The target was a ChrR-like cupin domain-containing protein from leotiomyceta, possibly a single domain of it.

Target sequence: MPLVQQEFTTRSNHPPPGAAPVWTPQYGEWYSIGPGIWELLLNGERGSDKKSVLQWYDPGATSVTDEVITHTYIEEVCFIEGGLEDVTLGQSWSTGAYAYRLPGMKHGPYKASPHGCLQFVKLMPASE

Starting minibinder sequence: GLSKAERKAKALARYLAWAKARLKSAAKNGPPGSEEAKEEARLVFNRLNQRVGVTEEQFIQFLKDNGLYDHFMN

The two are predicted to dock like this:
């Protein structure tokens, strides 16, 4: 589904407590993208490199560094709630933190704060 | 603390457990061999590859080891 013009909508900022993975999520439903990591589609298509989403990291959820991954998209991130710690650097970021990543940028691993982390994430194709 | 290699091994185990649970749930709720099933497998593989470096060959073997190959790849 292409990007579409939208007005403001309301939605849950977090997956419901105890939520099970959703097999075929509709717009506005949280789906699992890793252990303790969830995504909600705002615009575009699930699995696309051209989309806008919310991502929720459960409190303490961890990720692994993307050391050598070739992908075609640019990633833009802004933290809305909570934060992440880069476990290797021992540095943390919270609400308002911003990152802009070209393909192949190494980062993390991350651990979500005790309050979790809610992020806006936009993916864009690296070329056009 | 854990070494880099130990953290990577623990992350791999967590992601494989997640993938197994996700795909077993999908197998209960969708027809085998469907385009939806193939797409779900592709999304899970892409996440495993991106986050923990699982290769396509390793993913195929993982599916076979868990009794999921026929549902998702055939």
């Amino acid at each position: 589904m292409p990007l579409v013009q939208q007005e403001f909508t309301t939605r849950s900022n977090h997956p419901p407590p105890g939520a099970a993975p959703v097999w075929t999520p509709q717009y506005g439903e949280w789906y699992s993208i890793g252990p303790g990591i969830w995504e909600l589609l705002l615009n575009g298509e699930r699995g696309s490199d051209k989309k806008s989403v919310l991502q929720w990291y459960d409190p303490g959820a961890t990720s692994v560094t993307d050391e050598v991954i070739t992908h075609t998209y640019i990633e833009e991130v802004c933290f809305i709630e909570g934060g992440l710690e880069d476990v290797t650097l021992g540095q943390s970021w919270s609400t308002g933190a911003y990152a802009y990543r070209l393909p192949g940028m190494k980062h993390g691993p991350y651990k979500a704060s005790p309050h979790g982390c809610l992020q806006f994430v936009k993916l864009m194709p690296a070329s056009e | 603390g854990l070494s880099k290699a130990e953290r990577k091994a623990k992350a791999l185990a967590r992601y494989l457990a997640w993938a197994k649970a996700r795909l077993k749930s999908a197998a209960k709720n969708g027809p085998p061999g469907s385009e939806e099933a193939k797409e779900e497998a592709r999304l899970v593989f892409n996440r495993l590859n991106q986050r923990v470096g699982v290769t396509e060959e390793q993913f195929i073997q993982f599916l076979k080891d868990n009794g999921l190959y026929d549902h998702f790849m055939n």

All structures and binding outcomes described here were computed, not measured.

## Variant 1: R7K and R14Y

According to the prediction, the R7K/R14Y variant bound the target worse than the parent sequence, meaning the best design so far. In binder helix 1, R7 had no consistent target contact, whereas R14 had hydrogen-bonded to target T62. Losing that bond was a plausible cause, but the substitutions were not separated and the variant could not be placed reliably.

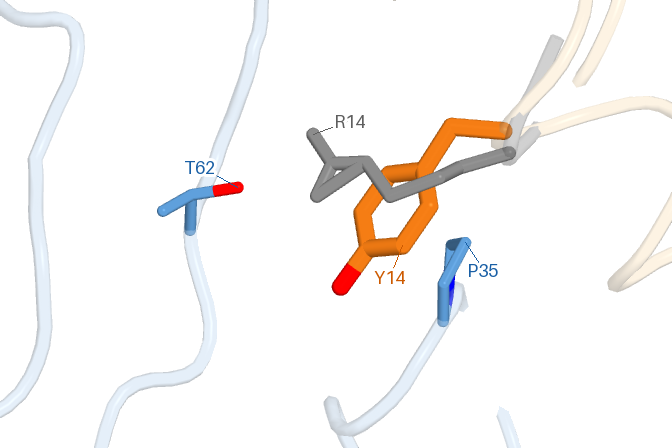
Binder R14Y near target P35 and T62, with the old side chain gray, the new one orange and target residues blue. These views use one predicted model apiece and draw its polar contacts as dashes; a bond that most other predictions lack is treated as absent in the text.

## Variant 2: W18Y

By the model's reckoning, the W18Y variant was a weaker binder than the parent sequence. W18, in binder helix 1, had lain against target I33, G34 and P35 and hydrogen-bonded to target S32. The variant's position was uncertain, but tyrosine's smaller ring presumably could not reproduce that combination.

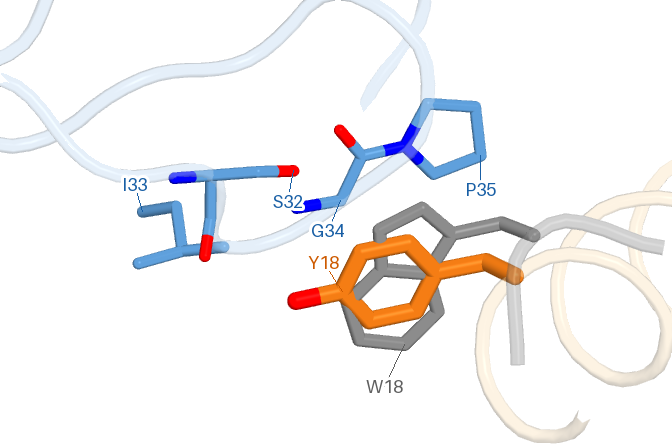
Binder W18Y beside target S32, I33, G34 and P35.

## Variant 3: W18Q and L43E

Computationally, the binder carrying W18Q and L43E bound very unfavorably compared with the parent sequence. No dependable complex emerged. Glutamine removed the ring covering target I33 to P35, while glutamate replaced a helix 2 leucine that had rested against target R46. Any attraction to that arginine was apparently insufficient to compensate.

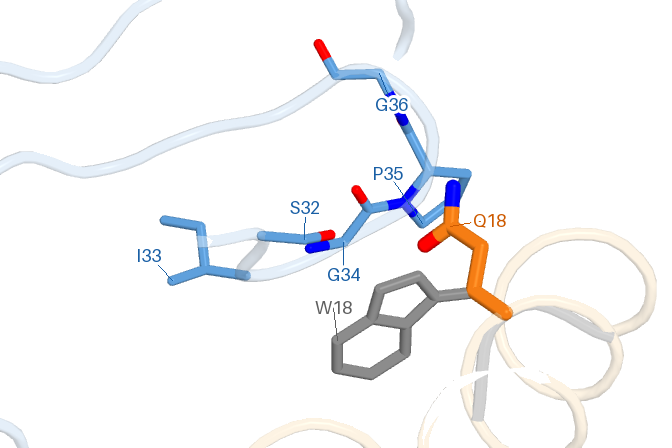
Binder W18Q, overlaid on the parent's pose, with target S32 through G36.

## Variant 4: W18Y and V52F

The W18Y/V52F variant probably bound worse than the parent sequence, judging by the prediction. V52, in binder helix 2, had only grazed target V64. A larger hydrophobic side chain there did not make up for tyrosine at position 18, and the model again found no convincing arrangement.

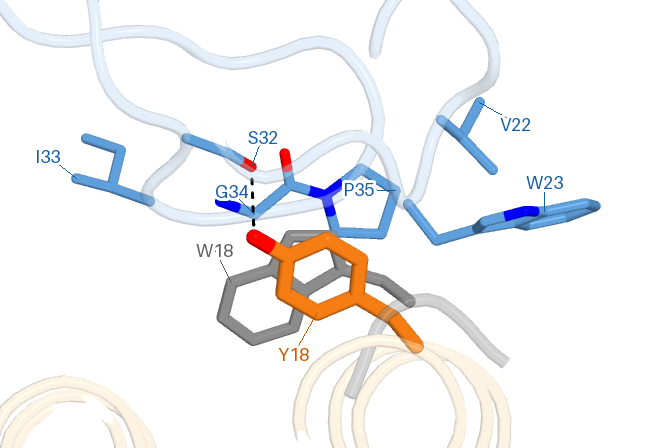
Binder W18Y with target V22, W23 and S32 through P35.

## Variant 5: W18M

According to the prediction, the W18M variant bound far worse than the parent sequence. Methionine is hydrophobic, but has neither a flat ring to cover target I33 to P35 nor a side-chain NH to offer target S32. Its contacts could not be assigned, though the result suggested that hydrophobicity alone was not enough.

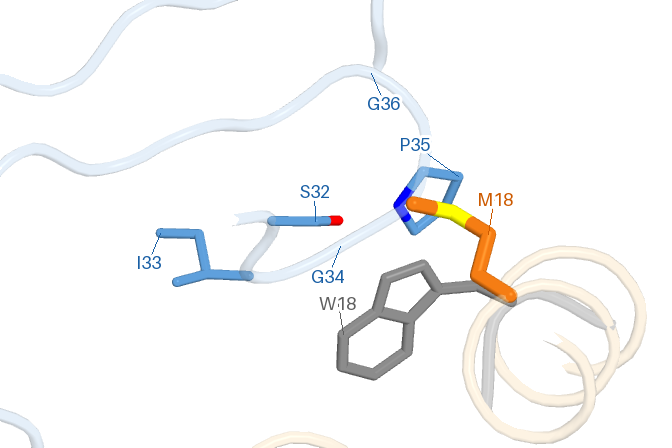
Binder W18M, superimposed on the parent's pose, with target S32 through G36.

## Variant 6: G30L

By the model's reckoning, the G30L variant was a stronger binder than the parent sequence. Glycine in the loop after binder helix 1 had scarcely reached target W23, whereas leucine packed against it, probably burying more of the ring. Binder S25 also gained a hydrogen bond to that tryptophan's backbone, binder E40 gained one to the same residue, and binder W18 met target P21. G30L was carried forward.

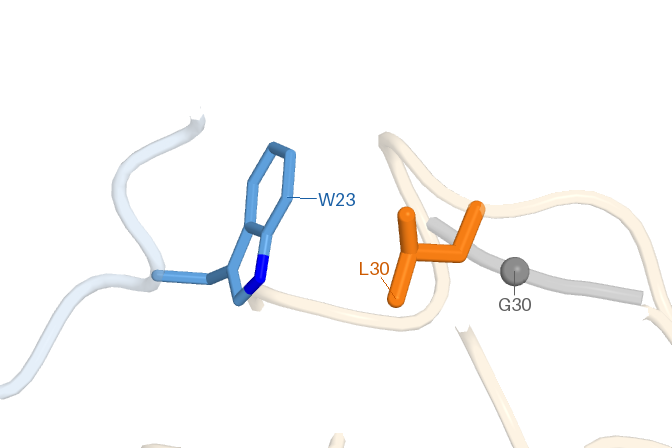
Binder G30L next to target W23.

## Variant 7: R51Q

Computationally, the binder carrying R51Q bound favorably compared with the parent sequence. In binder helix 2, arginine had brushed target S63, V64, T65 and I69, and glutamine brushed all but T65. Elsewhere, binder L43 settled against target R46. These small shifts did not clearly explain the gain. R51Q was kept.

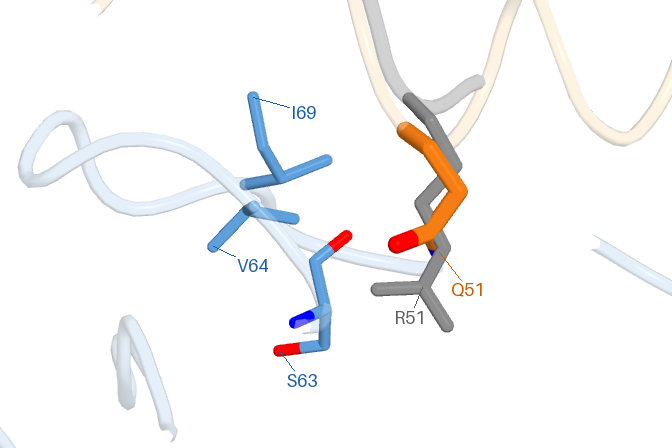
Binder R51Q near target S63, V64 and I69.

## Variant 8: Y15W and N46E

The Y15W/N46E variant probably bound better than the parent sequence, as modelled. In binder helix 1, Y15 had contacted target P35 and hydrogen-bonded to the backbone of target S63. Tryptophan gave up that bond but spread over target I33, G34, P35 and I37. This broader cover was the likelier source of the gain, since binder position 46, in helix 2, made no lasting contact before or after.

Binder Q51 also gained a hydrogen bond to the backbone of target V64, while binder K8 lost a salt bridge to target E67. Both substitutions entered the parent sequence.

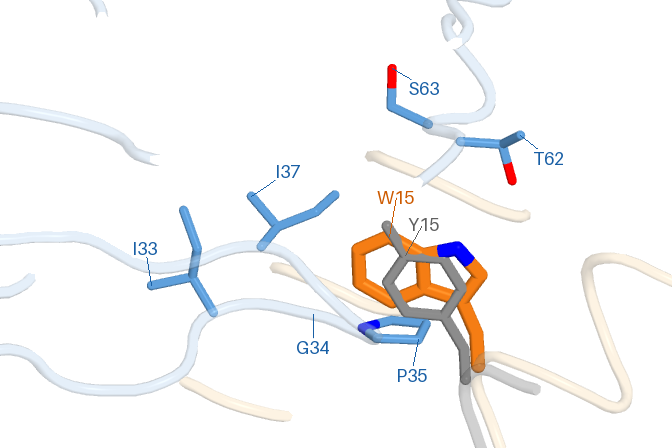
Binder Y15W with target I33, G34, P35, I37, T62 and S63.

## Variant 9: W18T

According to the prediction, the W18T variant bound far worse than the parent sequence. Binder W18 had spanned target P21, I33, G34 and P35 while bonding to target S32. Threonine was presumably too short to cover this surface, and even with the accumulated substitutions the binder had no well-defined placement.

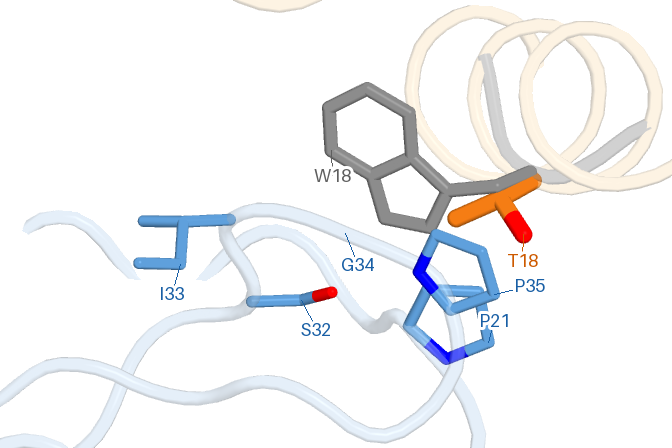
Binder W18T, overlaid on the parent's pose, with target P21 and S32 through P35.

## Variant 10: E40F

By the model's reckoning, the E40F variant was a much weaker binder than the parent sequence. E40, in binder helix 2, had formed a salt bridge with target R46, and had both rested against and hydrogen-bonded to target W23. Phenylalanine can supply neither polar interaction, which may explain why no reliable complex was found.

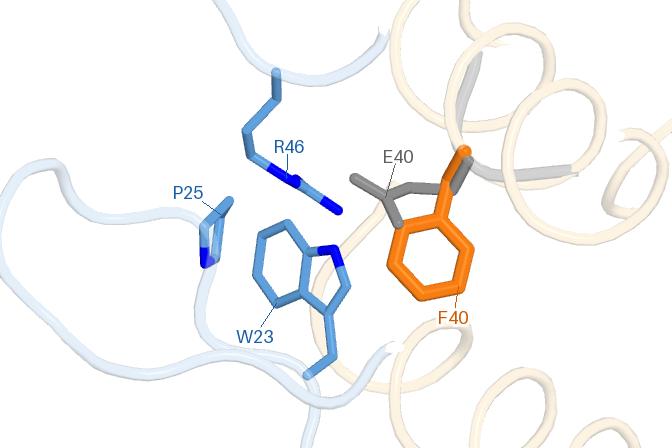
Binder E40F, superimposed on the parent's pose, with target W23, P25 and R46.

## Variant 11: L30W and R47K

Computationally, the binder carrying L30W and R47K bound very unfavorably compared with the parent sequence. The new loop tryptophan still met target W23, but binder A26 lost its contact there. In binder helix 2, K47 stayed against target I33 without arginine's hydrogen bond to its backbone. Crowding by the larger ring, the missing bond, or both could have been responsible.

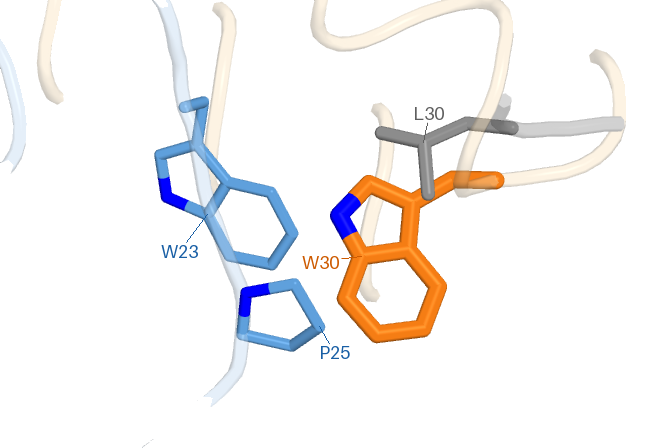
Binder L30W beside target W23 and P25.

## Variant 12: W15Y

The W15Y variant probably bound worse than the parent sequence, the calculation indicated. Restoring tyrosine shrank a contact with target I33, G34, P35 and I37 to P35 alone. Because binder E46 remained, this reversal isolated position 15 and supported the inference that the larger ring had helped in variant 8.

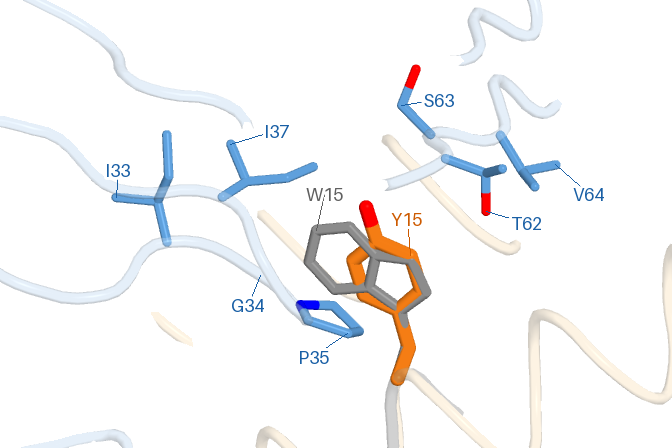
Binder W15Y with target I33 through P35, I37 and T62 through V64.

## Variant 13: L43D and G53Y

According to the prediction, the L43D/G53Y variant bound far worse than the parent sequence. Binder D43, like leucine, only skimmed target R46 and G47. In a binder loop, G53 had hardly reached target V68, whereas tyrosine hydrogen-bonded to its backbone and both packed against and bonded to target E67. Binder K8 regained its salt bridge with that glutamate, and binder W15 exchanged target I37 for V64.

However, the hydrogen bonds from binder E40 to target W23 and from binder R47 to the target I33 backbone disappeared. The new contacts may have come at the expense of more valuable ones, although neither substitution could be blamed individually.

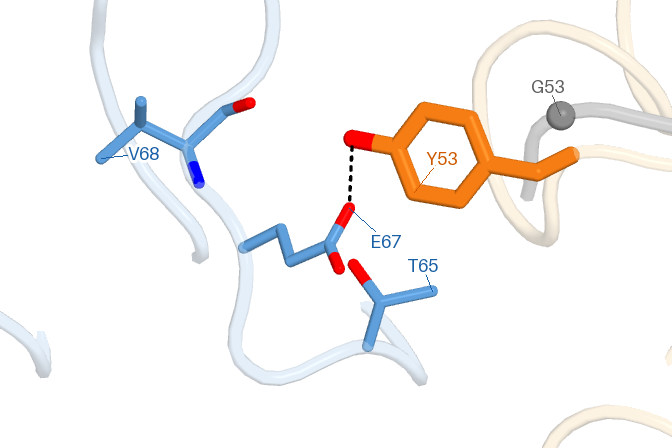
Binder G53Y near target T65, E67 and V68.

## Variant 14: Q51I

By the model's reckoning, the Q51I variant was a weaker binder than the parent sequence. Isoleucine leaned on target V64 but could not keep glutamine's hydrogen bond to its backbone. Binder K4 gained a salt bridge to target E67 and binder A21 reached target P21, without offsetting the loss. A neutral amide seemed better suited to this target loop.

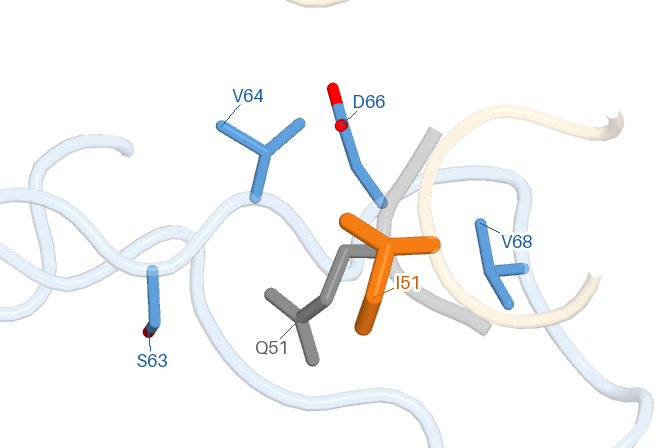
Binder Q51I with target S63, V64, D66 and V68.

## Variant 15: L30I and Q51H

Computationally, the binder carrying L30I and Q51H bound unfavorably compared with the parent sequence. Binder I30 preserved the contact with target W23, while binder H51 traded the backbone hydrogen bond to target V64 for packing. The resemblance to Q51I pointed toward position 51, though isoleucine's different branching at position 30 might also have mattered.

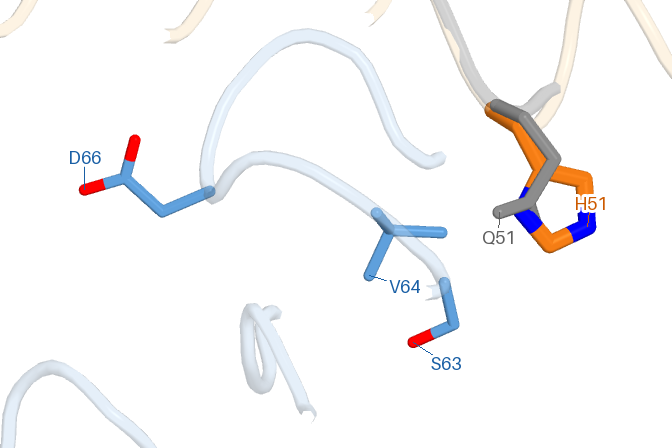
Binder Q51H beside target S63, V64 and D66.

## Variant 16: L43S

The L43S variant probably bound worse than the parent sequence, going by the model. Binder L43 had made only glancing contact with target R46 and G47, and serine made none that persisted. Even loose nonpolar cover may have been useful, and serine's lower helix propensity could also have unsettled binder helix 2.

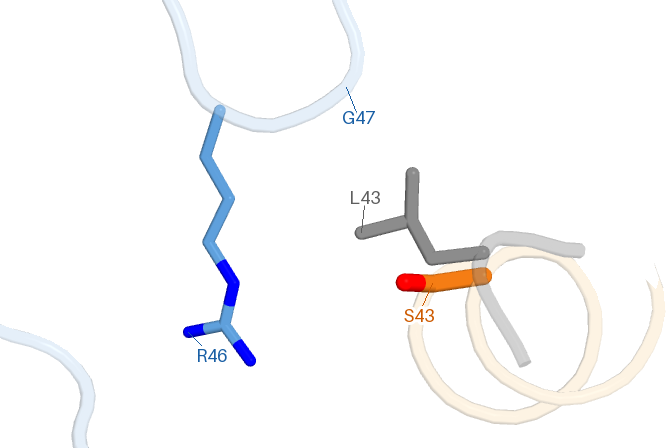
Binder L43S near target R46 and G47.

## Variant 17: R22L and L43W

According to the prediction, the R22L/L43W variant bound better than the parent sequence. R22, in binder helix 1, had hydrogen-bonded to the backbone of target S32, but sat near the like charge of target R46. Leucine instead nestled against target V22 and W23. At binder position 43, tryptophan turned a marginal contact into packing against target I33 and R46.

Binder A21 also reached target P21, while binder W15 lost target I37 and binder Q51 lost its bond to target V64. Relief of repulsion and added packing plausibly outweighed these losses, though each substitution's share was unknown. Both were carried forward.

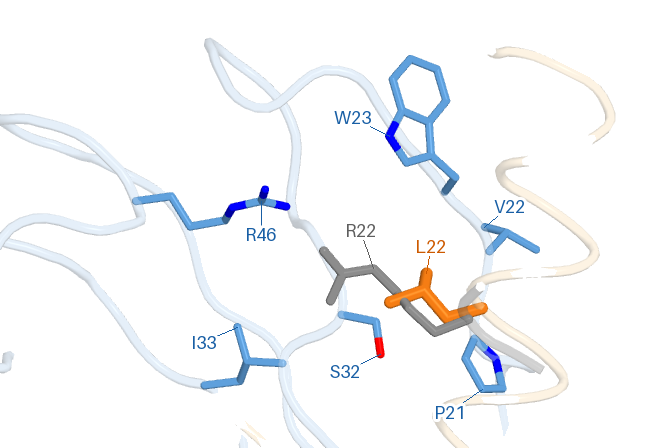
Binder R22L with target P21, V22, W23, S32, I33 and R46.

## Variant 18: R14K and R47W

By the model's reckoning, the R14K/R47W variant was a much weaker binder than the parent sequence. Binder K14 remained against target P35 but lacked arginine's hydrogen bond to target T62. Binder W47 retained a bond to the target I33 backbone and added packing there. The lost T62 bond or the altered charge and bulk at position 47 might have contributed, but the contacts did not fully explain so large a drop.

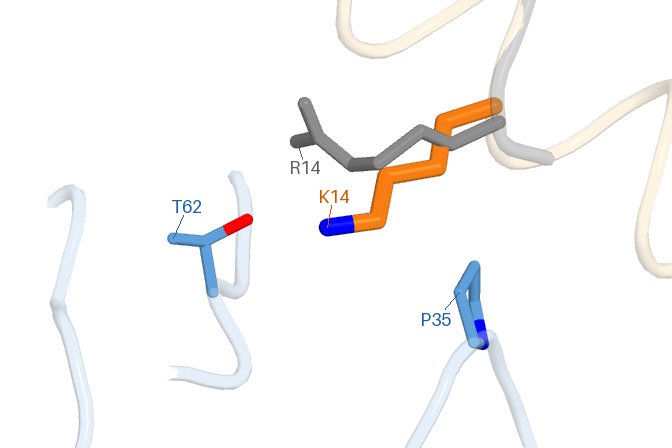
Binder R14K beside target P35 and T62.

## Variant 19: W18F

Computationally, the binder carrying W18F bound very unfavorably compared with the parent sequence. Phenylalanine still contacted target P21 and S32 through P35, but could not hydrogen-bond to S32. Since tyrosine, which can donate a hydrogen bond, had also fallen short, the site appeared to favor both tryptophan's size and the placement of its NH.

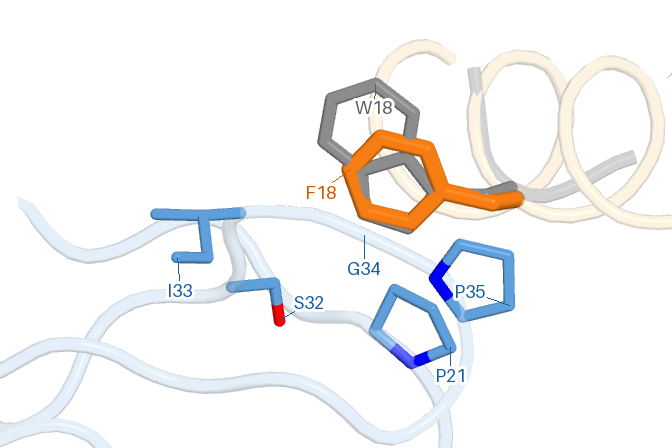
Binder W18F with target P21, S32, I33, G34 and P35.

## The final design and what the target favored

The best design overall was variant 17, which carried Y15W, R22L, G30L, L43W, N46E and R51Q. It was predicted to bind far better than the starting sequence, with a confidently modelled interface.

Final sequence: GLSKAERKAKALARWLAWAKALLKSAAKNLPPGSEEAKEEARWVFERLNQQVGVTEEQFIQFLKDNGLYDHFMN

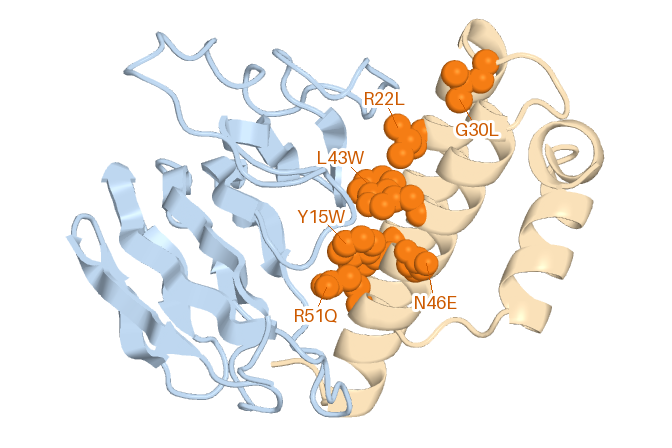
The whole final complex, with the target pale blue, the binder pale orange and side chains that differ from the start as orange spheres.

The predictions favored broad aromatic cover of target I33, G34 and P35 by tryptophans at binder positions 15 and 18, with W18 also bonding to target S32. Around target W23 they favored leucine at binder position 30, supported by binder S25, A26 and N29. Binder L22 and W43, favored as a pair, extended the packing across target V22, W23, I33 and R46.

The preferred polar contacts joined binder E40 to target R46, binder R14 to target T62, and binder R47 to the target I33 backbone, although those two binder arginines were only replaced alongside other substitutions. Glutamine was the best residue tried at binder position 51, even though its hydrogen bond did not persist. Binder K4 and Q50 engaged target E67 and Y73, respectively, but were never varied.

The predictions argued against replacing binder W18, even with another aromatic residue, shrinking the ring at position 15, exchanging the charge at position 40 for a hydrophobic ring, or putting a small polar residue at position 43. They also disfavored a design that gained contacts around target E67 while losing hydrogen bonds at target W23 and I33.